A nanobody and its variants against a VRR-NUC domain-containing protein

The starting design was a 123-residue nanobody that sat against a largely hydrophobic surface of a VRR-NUC domain-containing protein, using all three CDR loops and part of its framework. All structures and binding effects described here were predicted by computation rather than measured in a laboratory.

Target sequence: MTAEMDIQNSIRLELSRHGHYVFRANVGKVKLPNGRIFDTGLPKGFPDLFGFRGTDGKMFFIEVKNEIGKLRQEQKNFQQAMQITPAICGVARSAAEAVRIVEEG

Starting nanobody: QWQLVESGGGLVQAGGSLRLSCTASGFTGSIFTMGWYRQTAGNEREWVAVIWFIDITNYADSVKGRFTISRDNAKNTVYLQMNSLKPEDTAVYYCAAIAMPASSPPNGRYIYWGQGTPVTVSS

The two are predicted to dock like this:
Amino acid sequence: MTAEMDIQNSIRLELSRHGHYVFRANVGKVKLPNGRIFDTGLPKGFPDLFGFRGTDGKMFFIEVKNEIGKLRQEQKNFQQAMQITPAICGVARSAAEAVRIVEEG
Amino acid sequence: QWQLVESGGGLVQAGGSLRLSCTASGFTGSIFTMGWYRQTAGNEREWVAVIWFIDITNYADSVKGRFTISRDNAKNTVYLQMNSLKPEDTAVYYCAAIAMPASSPPNGRYIYWGQGTPVTVSS
Repeated sequence: MTAEMDIQNSIRLELSRHGHYVFRANVGKVKLPNGRIFDTGLPKGFPDLFGFRGTDGKMFFIEVKNEIGKLRQEQKNFQQAMQITPAICGVARSAAEAVRIVEEG
Repeated sequence: QWQLVESGGGLVQAGGSLRLSCTASGFTGSIFTMGWYRQTAGNEREWVAVIWFIDITNYADSVKGRFTISRDNAKNTVYLQMNSLKPEDTAVYYCAAIAMPASSPPNGRYIYWGQGTPVTVSS
């Protein structure tokens, strides 16, 4: 059981408590709210969590790291690609940090 | 090789409508999002609308209520319905996609652009 999984679970809970919609990215397949299965074929660097902000529907992508974890180059590349979109991207090491990223982005 | 091809641009009077299309071809992986961008001479490319893989849409404030993005997955095509057009909407409109190829991209490339379709709105 990794500390990153515990951080990820607390982020999901706290973002939900703040009225945001958050989903865990699964390797290979994602079941969408409309019931469709999206097979991402995820490359390295796809974020751990994604969702949309409850106030305005803006998409967010959150990479979860423990205290010493660092972004790999593939994760940086994904975040750079998102910069052409209105999406909020960030790296969170706590639930409080994730909420700040989503709400201030 | 993934290609995005835009169509539907042209000349229209203010208050009129146009429908842009963007078709993805050569696709062998998943497309996470497609969007429309526009550019006037001497300016940076400006985001207009996006449709995400979970069917959430977002719009720039300048086009909210007038433009609608939609998708036809059977045709790998995204549309931008542009209503109540204004001279300020005059630009070259570009389709973009952020996609995951079936294997890791050879150079970390996730962003794909079309060649653009010009739109002119006359006053």

Residues are numbered sequentially along each chain, not by an antibody scheme. The nanobody's CDR2 lay across the target's strands, among L32, F38, F50, F52, M59 and F61. CDR1 met the target's F38, T40 and F46, CDR3 covered the helix bearing F78, A81 and M82, and the framework reached I84 and P86. Each step was compared with the parent sequence, meaning the best design up to that point.

Following S30I and W52Q in the first step, the nanobody was predicted to bind far less tightly. Its S30 had touched the target's F38 and T40 and hydrogen-bonded to the D39 backbone, while its W52 had lain among the target's M59, F61, M82, T85 and A87. The variant could not be placed reliably. Putting a polar amide in that hydrophobic site was a plausible cause, but neither mutation was tested alone.

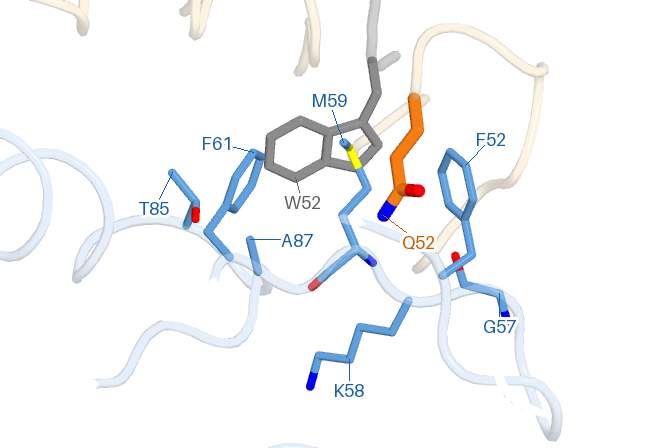
W52Q near target M59, F61, T85 and A87, with the old side chain in gray, the new one in orange and target residues in blue. The close-ups each come from a single predicted structure, whose polar contacts are dashed; the text counts only contacts that most of the models share.

P101G, in CDR3, was predicted to be binding-neutral. Proline had only grazed the target's G41, and glycine grazed G41 and L42, so the rigid ring appeared to contribute little. The parent sequence was retained.

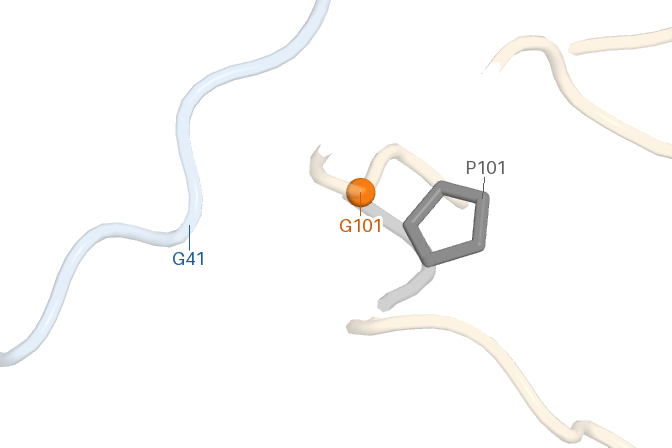
P101G beside target G41.

The P105S variant, modelled in complex with the target, was seemingly a stronger binder and became the parent sequence. Neither residue at this CDR3 position held a lasting contact. Elsewhere, the nanobody's F53 gained the target's F46, and its S30 lost the target's F38. Removing proline may have let the loop relax, but the contacts gave no clear explanation.

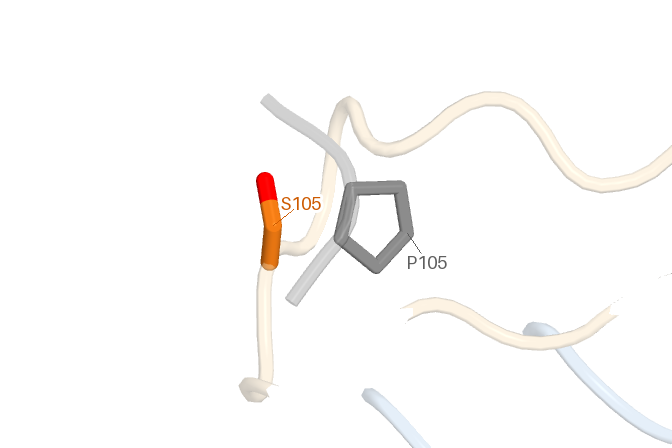
P105S, with the earlier nanobody laid onto the new pose and no target residue near enough to draw.

Following F32Y in CDR1, the nanobody was expected to bind about as tightly as the parent sequence, which stood. Phenylalanine had rested against the target's L42, P43 and F46. Tyrosine gave up L42 and reached F78 and M82, shifting the aromatic contact toward the helix without evident benefit.

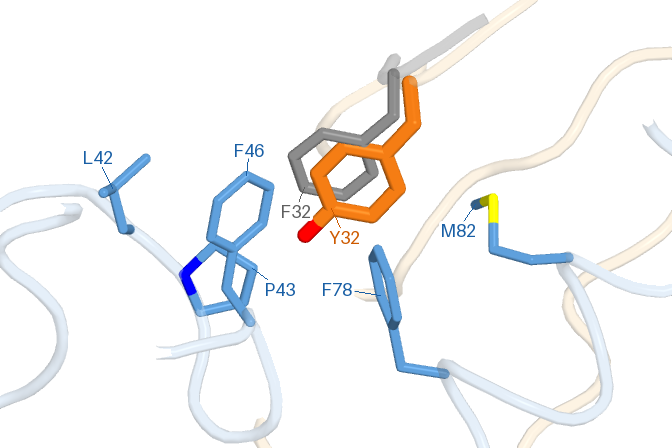
F32Y among target L42, P43, F46, F78 and M82.

S104N was computed to be neutral for binding and was not kept. It exchanged one small polar side chain for another in CDR3, and neither engaged the target steadily.

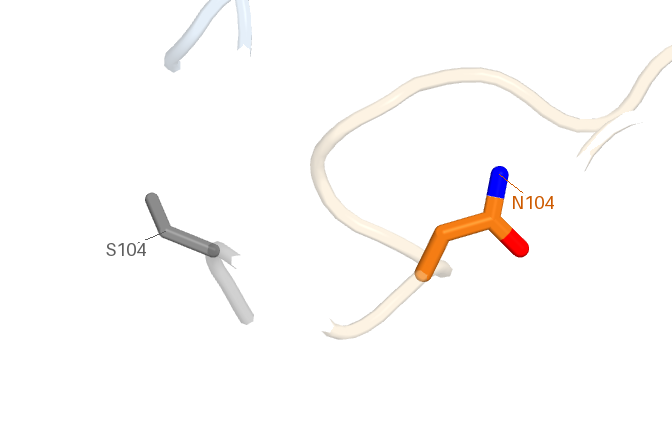
S104N, with the earlier nanobody superposed on the new pose and no target residue within drawing range.

The variant carrying T33L and I56L appeared a stronger binder when modelled, and both mutations were carried forward. In CDR1, threonine had only brushed the target's T85, whereas the longer, nonpolar leucine packed against it. At CDR2 position 56, both isomers lay on the target's F52 and M59. The fuller contact with T85 offered a possible reason, although the step did not separate the two contributions.

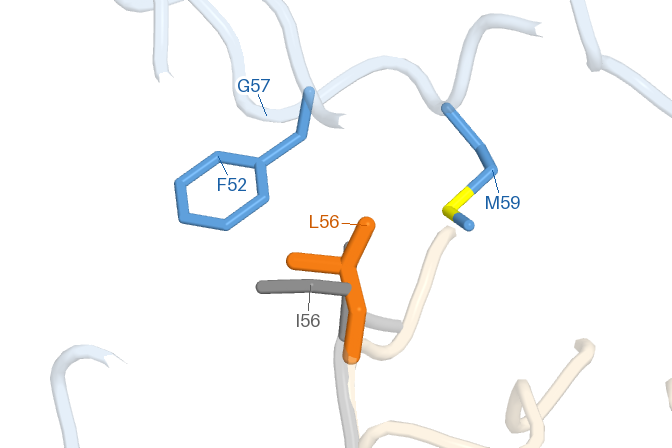
I56L beside target F52, G57 and M59.

Following L56Y and N58L, the nanobody was predicted to bind less tightly, and the pair was dropped. Tyrosine kept the target's F52 and M59 and added packing and a backbone hydrogen bond at G57. Leucine at 58 lost asparagine's bond to that backbone, lying instead on the target's K58 as well as P86. The nanobody's F32 gained the target's F61, F78 and M82, but its F53 came away from F50, M59 and F61, a disturbance that may have outweighed the additions.

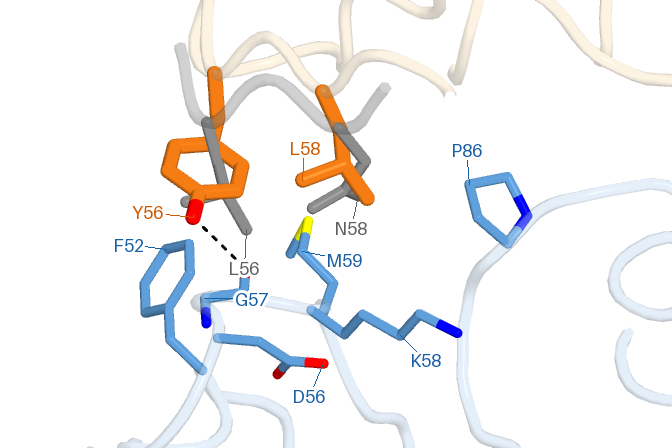
L56Y and N58L near target F52, G57, K58, M59 and P86.

F32I was a predicted gain for binding and entered the parent sequence. Of phenylalanine's target partners, L42, P43 and F46, isoleucine kept only F46, while the nanobody's Y110 gained contact with the target's F78. A compact aliphatic side chain may have let the neighbouring loops settle better than either aromatic ring had, even though it touched less of the target itself.

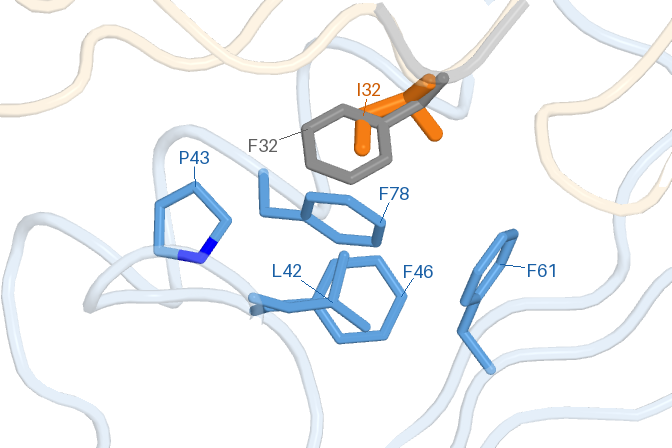
F32I among target L42, P43, F46, F61 and F78.

The D55T variant, modelled with the target, was seemingly a far weaker binder. In the parent sequence, this CDR2 aspartate formed a salt bridge with the target's R36, whereas neutral threonine found no stable partner. The nanobody's F53 also lost the target's F50 and F61, and its I54 lost M59. The charge pair therefore appeared to help seat the adjacent hydrophobic residues, and aspartate stayed.

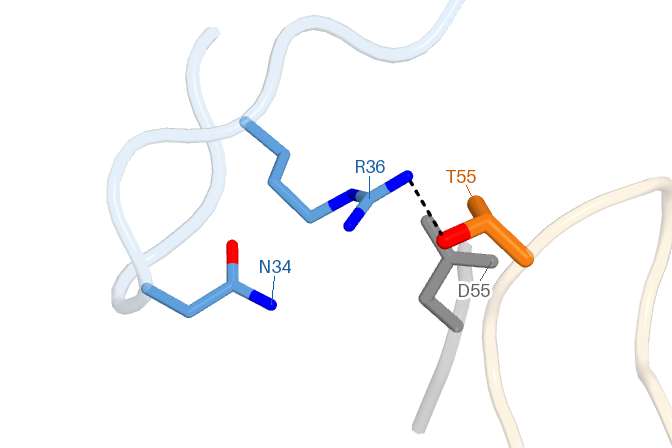
D55T near target N34 and R36.

Following S104T, predicted binding remained about level with the parent sequence, which was kept. Serine had skimmed the target's K44 and E74, and threonine made no persistent contact, suggesting that those glancing encounters were worth little.

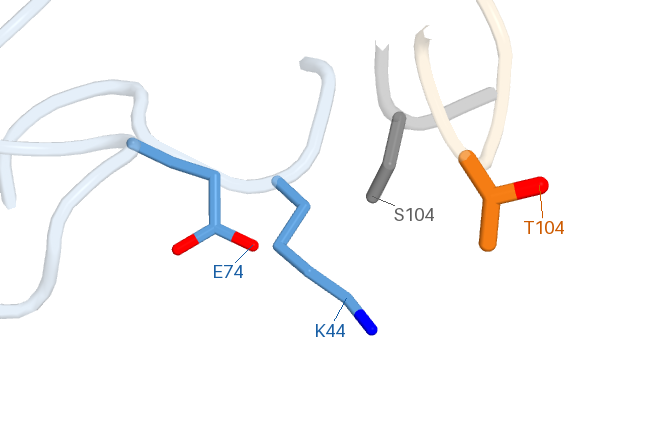
S104T near target K44 and E74.

W52I was a computed loss for binding and was set aside. Tryptophan had spanned the target's M59, F61, M82, T85, P86 and A87, but isoleucine reached only M59 and F61. Its neighbours rearranged: the nanobody's V50 picked up the target's M59, its I54 traded M59 for F23 and F50, and its F53 lost M59 and F61. Hydrophobic character alone apparently could not replace the breadth of the indole ring.

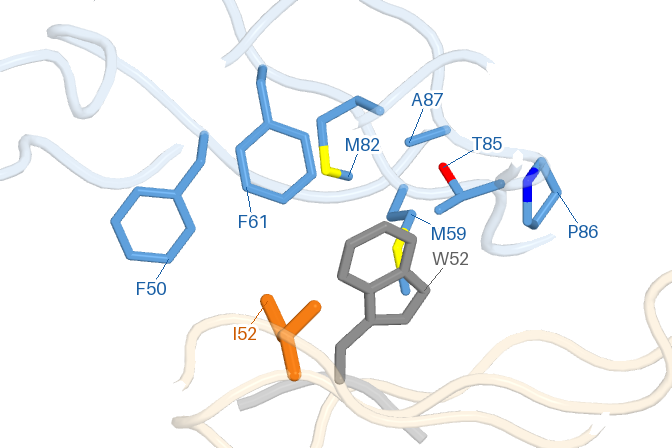
W52I among target M59, F61, M82, T85, P86 and A87.

The modelled S30D variant was seemingly no different as a binder and was not adopted. Serine had rested on the target's P43, which aspartate scarcely reached, and the nanobody's I98 lost the target's A81. This part of CDR1 appeared to tolerate a negative charge without using it.

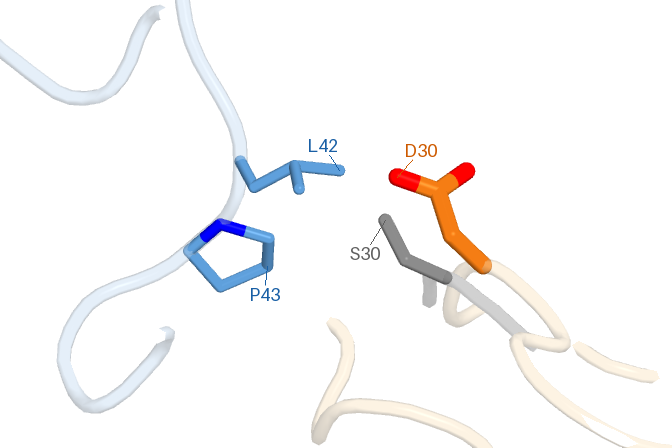
S30D beside target L42 and P43.

Following N58Y, the nanobody was expected to bind about as tightly as before, so asparagine remained. Tyrosine kept the contact with the target's P86, replaced the hydrogen bond to the G57 backbone with one to D56, and lay along G57 and K58. The nanobody's I54 backbone also gained a hydrogen bond to the target's R36. The new interactions may simply have balanced the one given up.

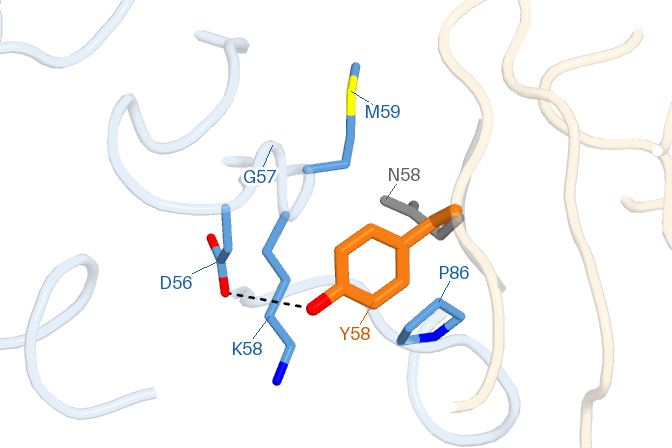
N58Y near target D56, G57, K58 and P86.

I32R with D55N was a large predicted loss for binding, and neither was kept. In the parent sequence, I32 had lain against the target's F46 and D55 had paired with its R36. No dependable pose emerged for the variant, so its contacts were unknown. Arginine brought charge to a nonpolar site and asparagine removed the charge needed for the salt bridge, so either or both could have been responsible.

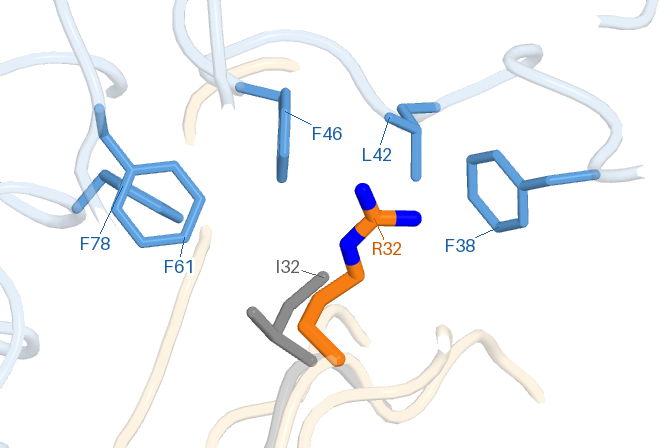
I32R, with the variant laid onto the earlier design's pose, near target F38, L42, F46, F61 and F78.

The S104N variant, modelled again on the newer parent sequence, seemed no different as a binder and was left aside. Serine had lightly touched the target's K44 and E74, and asparagine brushed only K44, as befitted a position at the fringe of the interface.

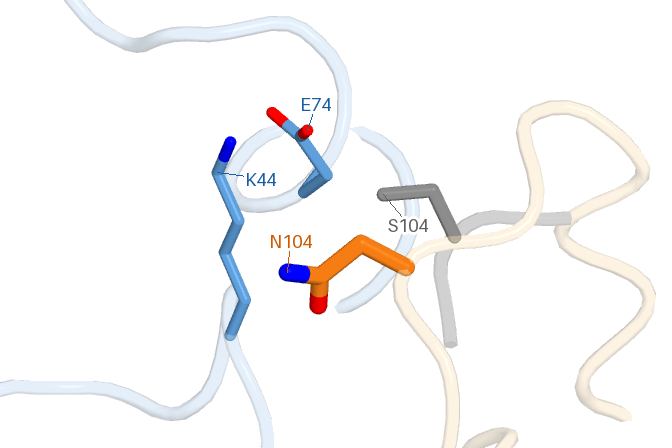
S104N near target K44 and E74.

Following G108E in CDR3, predicted binding was essentially unchanged, and glycine was retained. It had only just reached the target's N77, and glutamate held no regular contact, so the added charge apparently met neither a partner nor an obstacle.

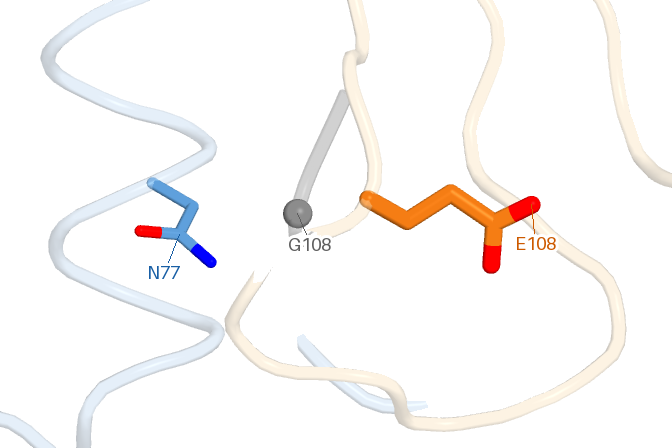
G108E near target N77.

W52V was a large computed loss for binding and was discarded. Of tryptophan's broad patch on the target, valine retained only M59. The nanobody's F53 again lost the target's M59 and F61, and its I54 exchanged M59 for F50. The order of tryptophan, isoleucine and valine suggested that the penalty grew as less of the site was filled.

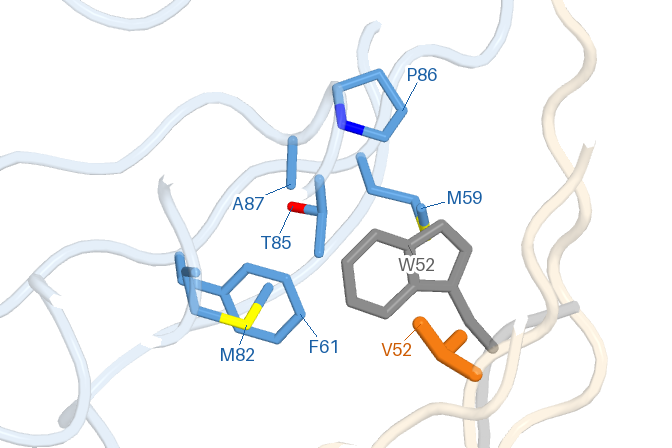
W52V among target M59, F61, M82, T85, P86 and A87.

The best design of the series carried F32I, T33L, I56L and P105S, and ranked far above the start in predicted binding.

Final nanobody: QWQLVESGGGLVQAGGSLRLSCTASGFTGSIILMGWYRQTAGNEREWVAVIWFIDLTNYADSVKGRFTISRDNAKNTVYLQMNSLKPEDTAVYYCAAIAMPASSSPNGRYIYWGQGTPVTVSS

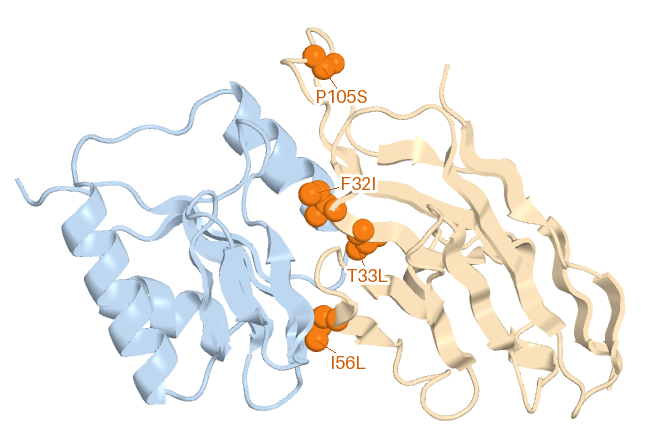
The whole final complex, with the target in pale blue, the nanobody in pale orange and the side chains that differ from the start as orange spheres.

Against this target, the predictions favored a hydrophobic interface centred on the nanobody's CDR2: a broad tryptophan at 52 reaching from the target's M59 and F61 to M82 and A87, and an aspartate at 55 opposite the target's R36. The nanobody's F53 was never mutated, but it lost packing in every lower-ranked variant that could be placed. In CDR1, compact isoleucine was preferred to an aromatic ring at 32. Leucines at 33 and 56 were favored as a pair, and serine over proline at 105 for reasons that remained unclear. The nanobody's I98, M100, Y110 and I111 covered the target's helix, and its Y37, W47 and W113 met the target's I84 and P86, though none of these was varied.

The mutations tried singly at nanobody positions 30, 58, 101, 104 and 108 made little predicted difference. The predictions disfavored shrinking residue 52 or removing the acid at 55, as well as the pairs S30I with W52Q, I32R with D55N, and L56Y with N58L.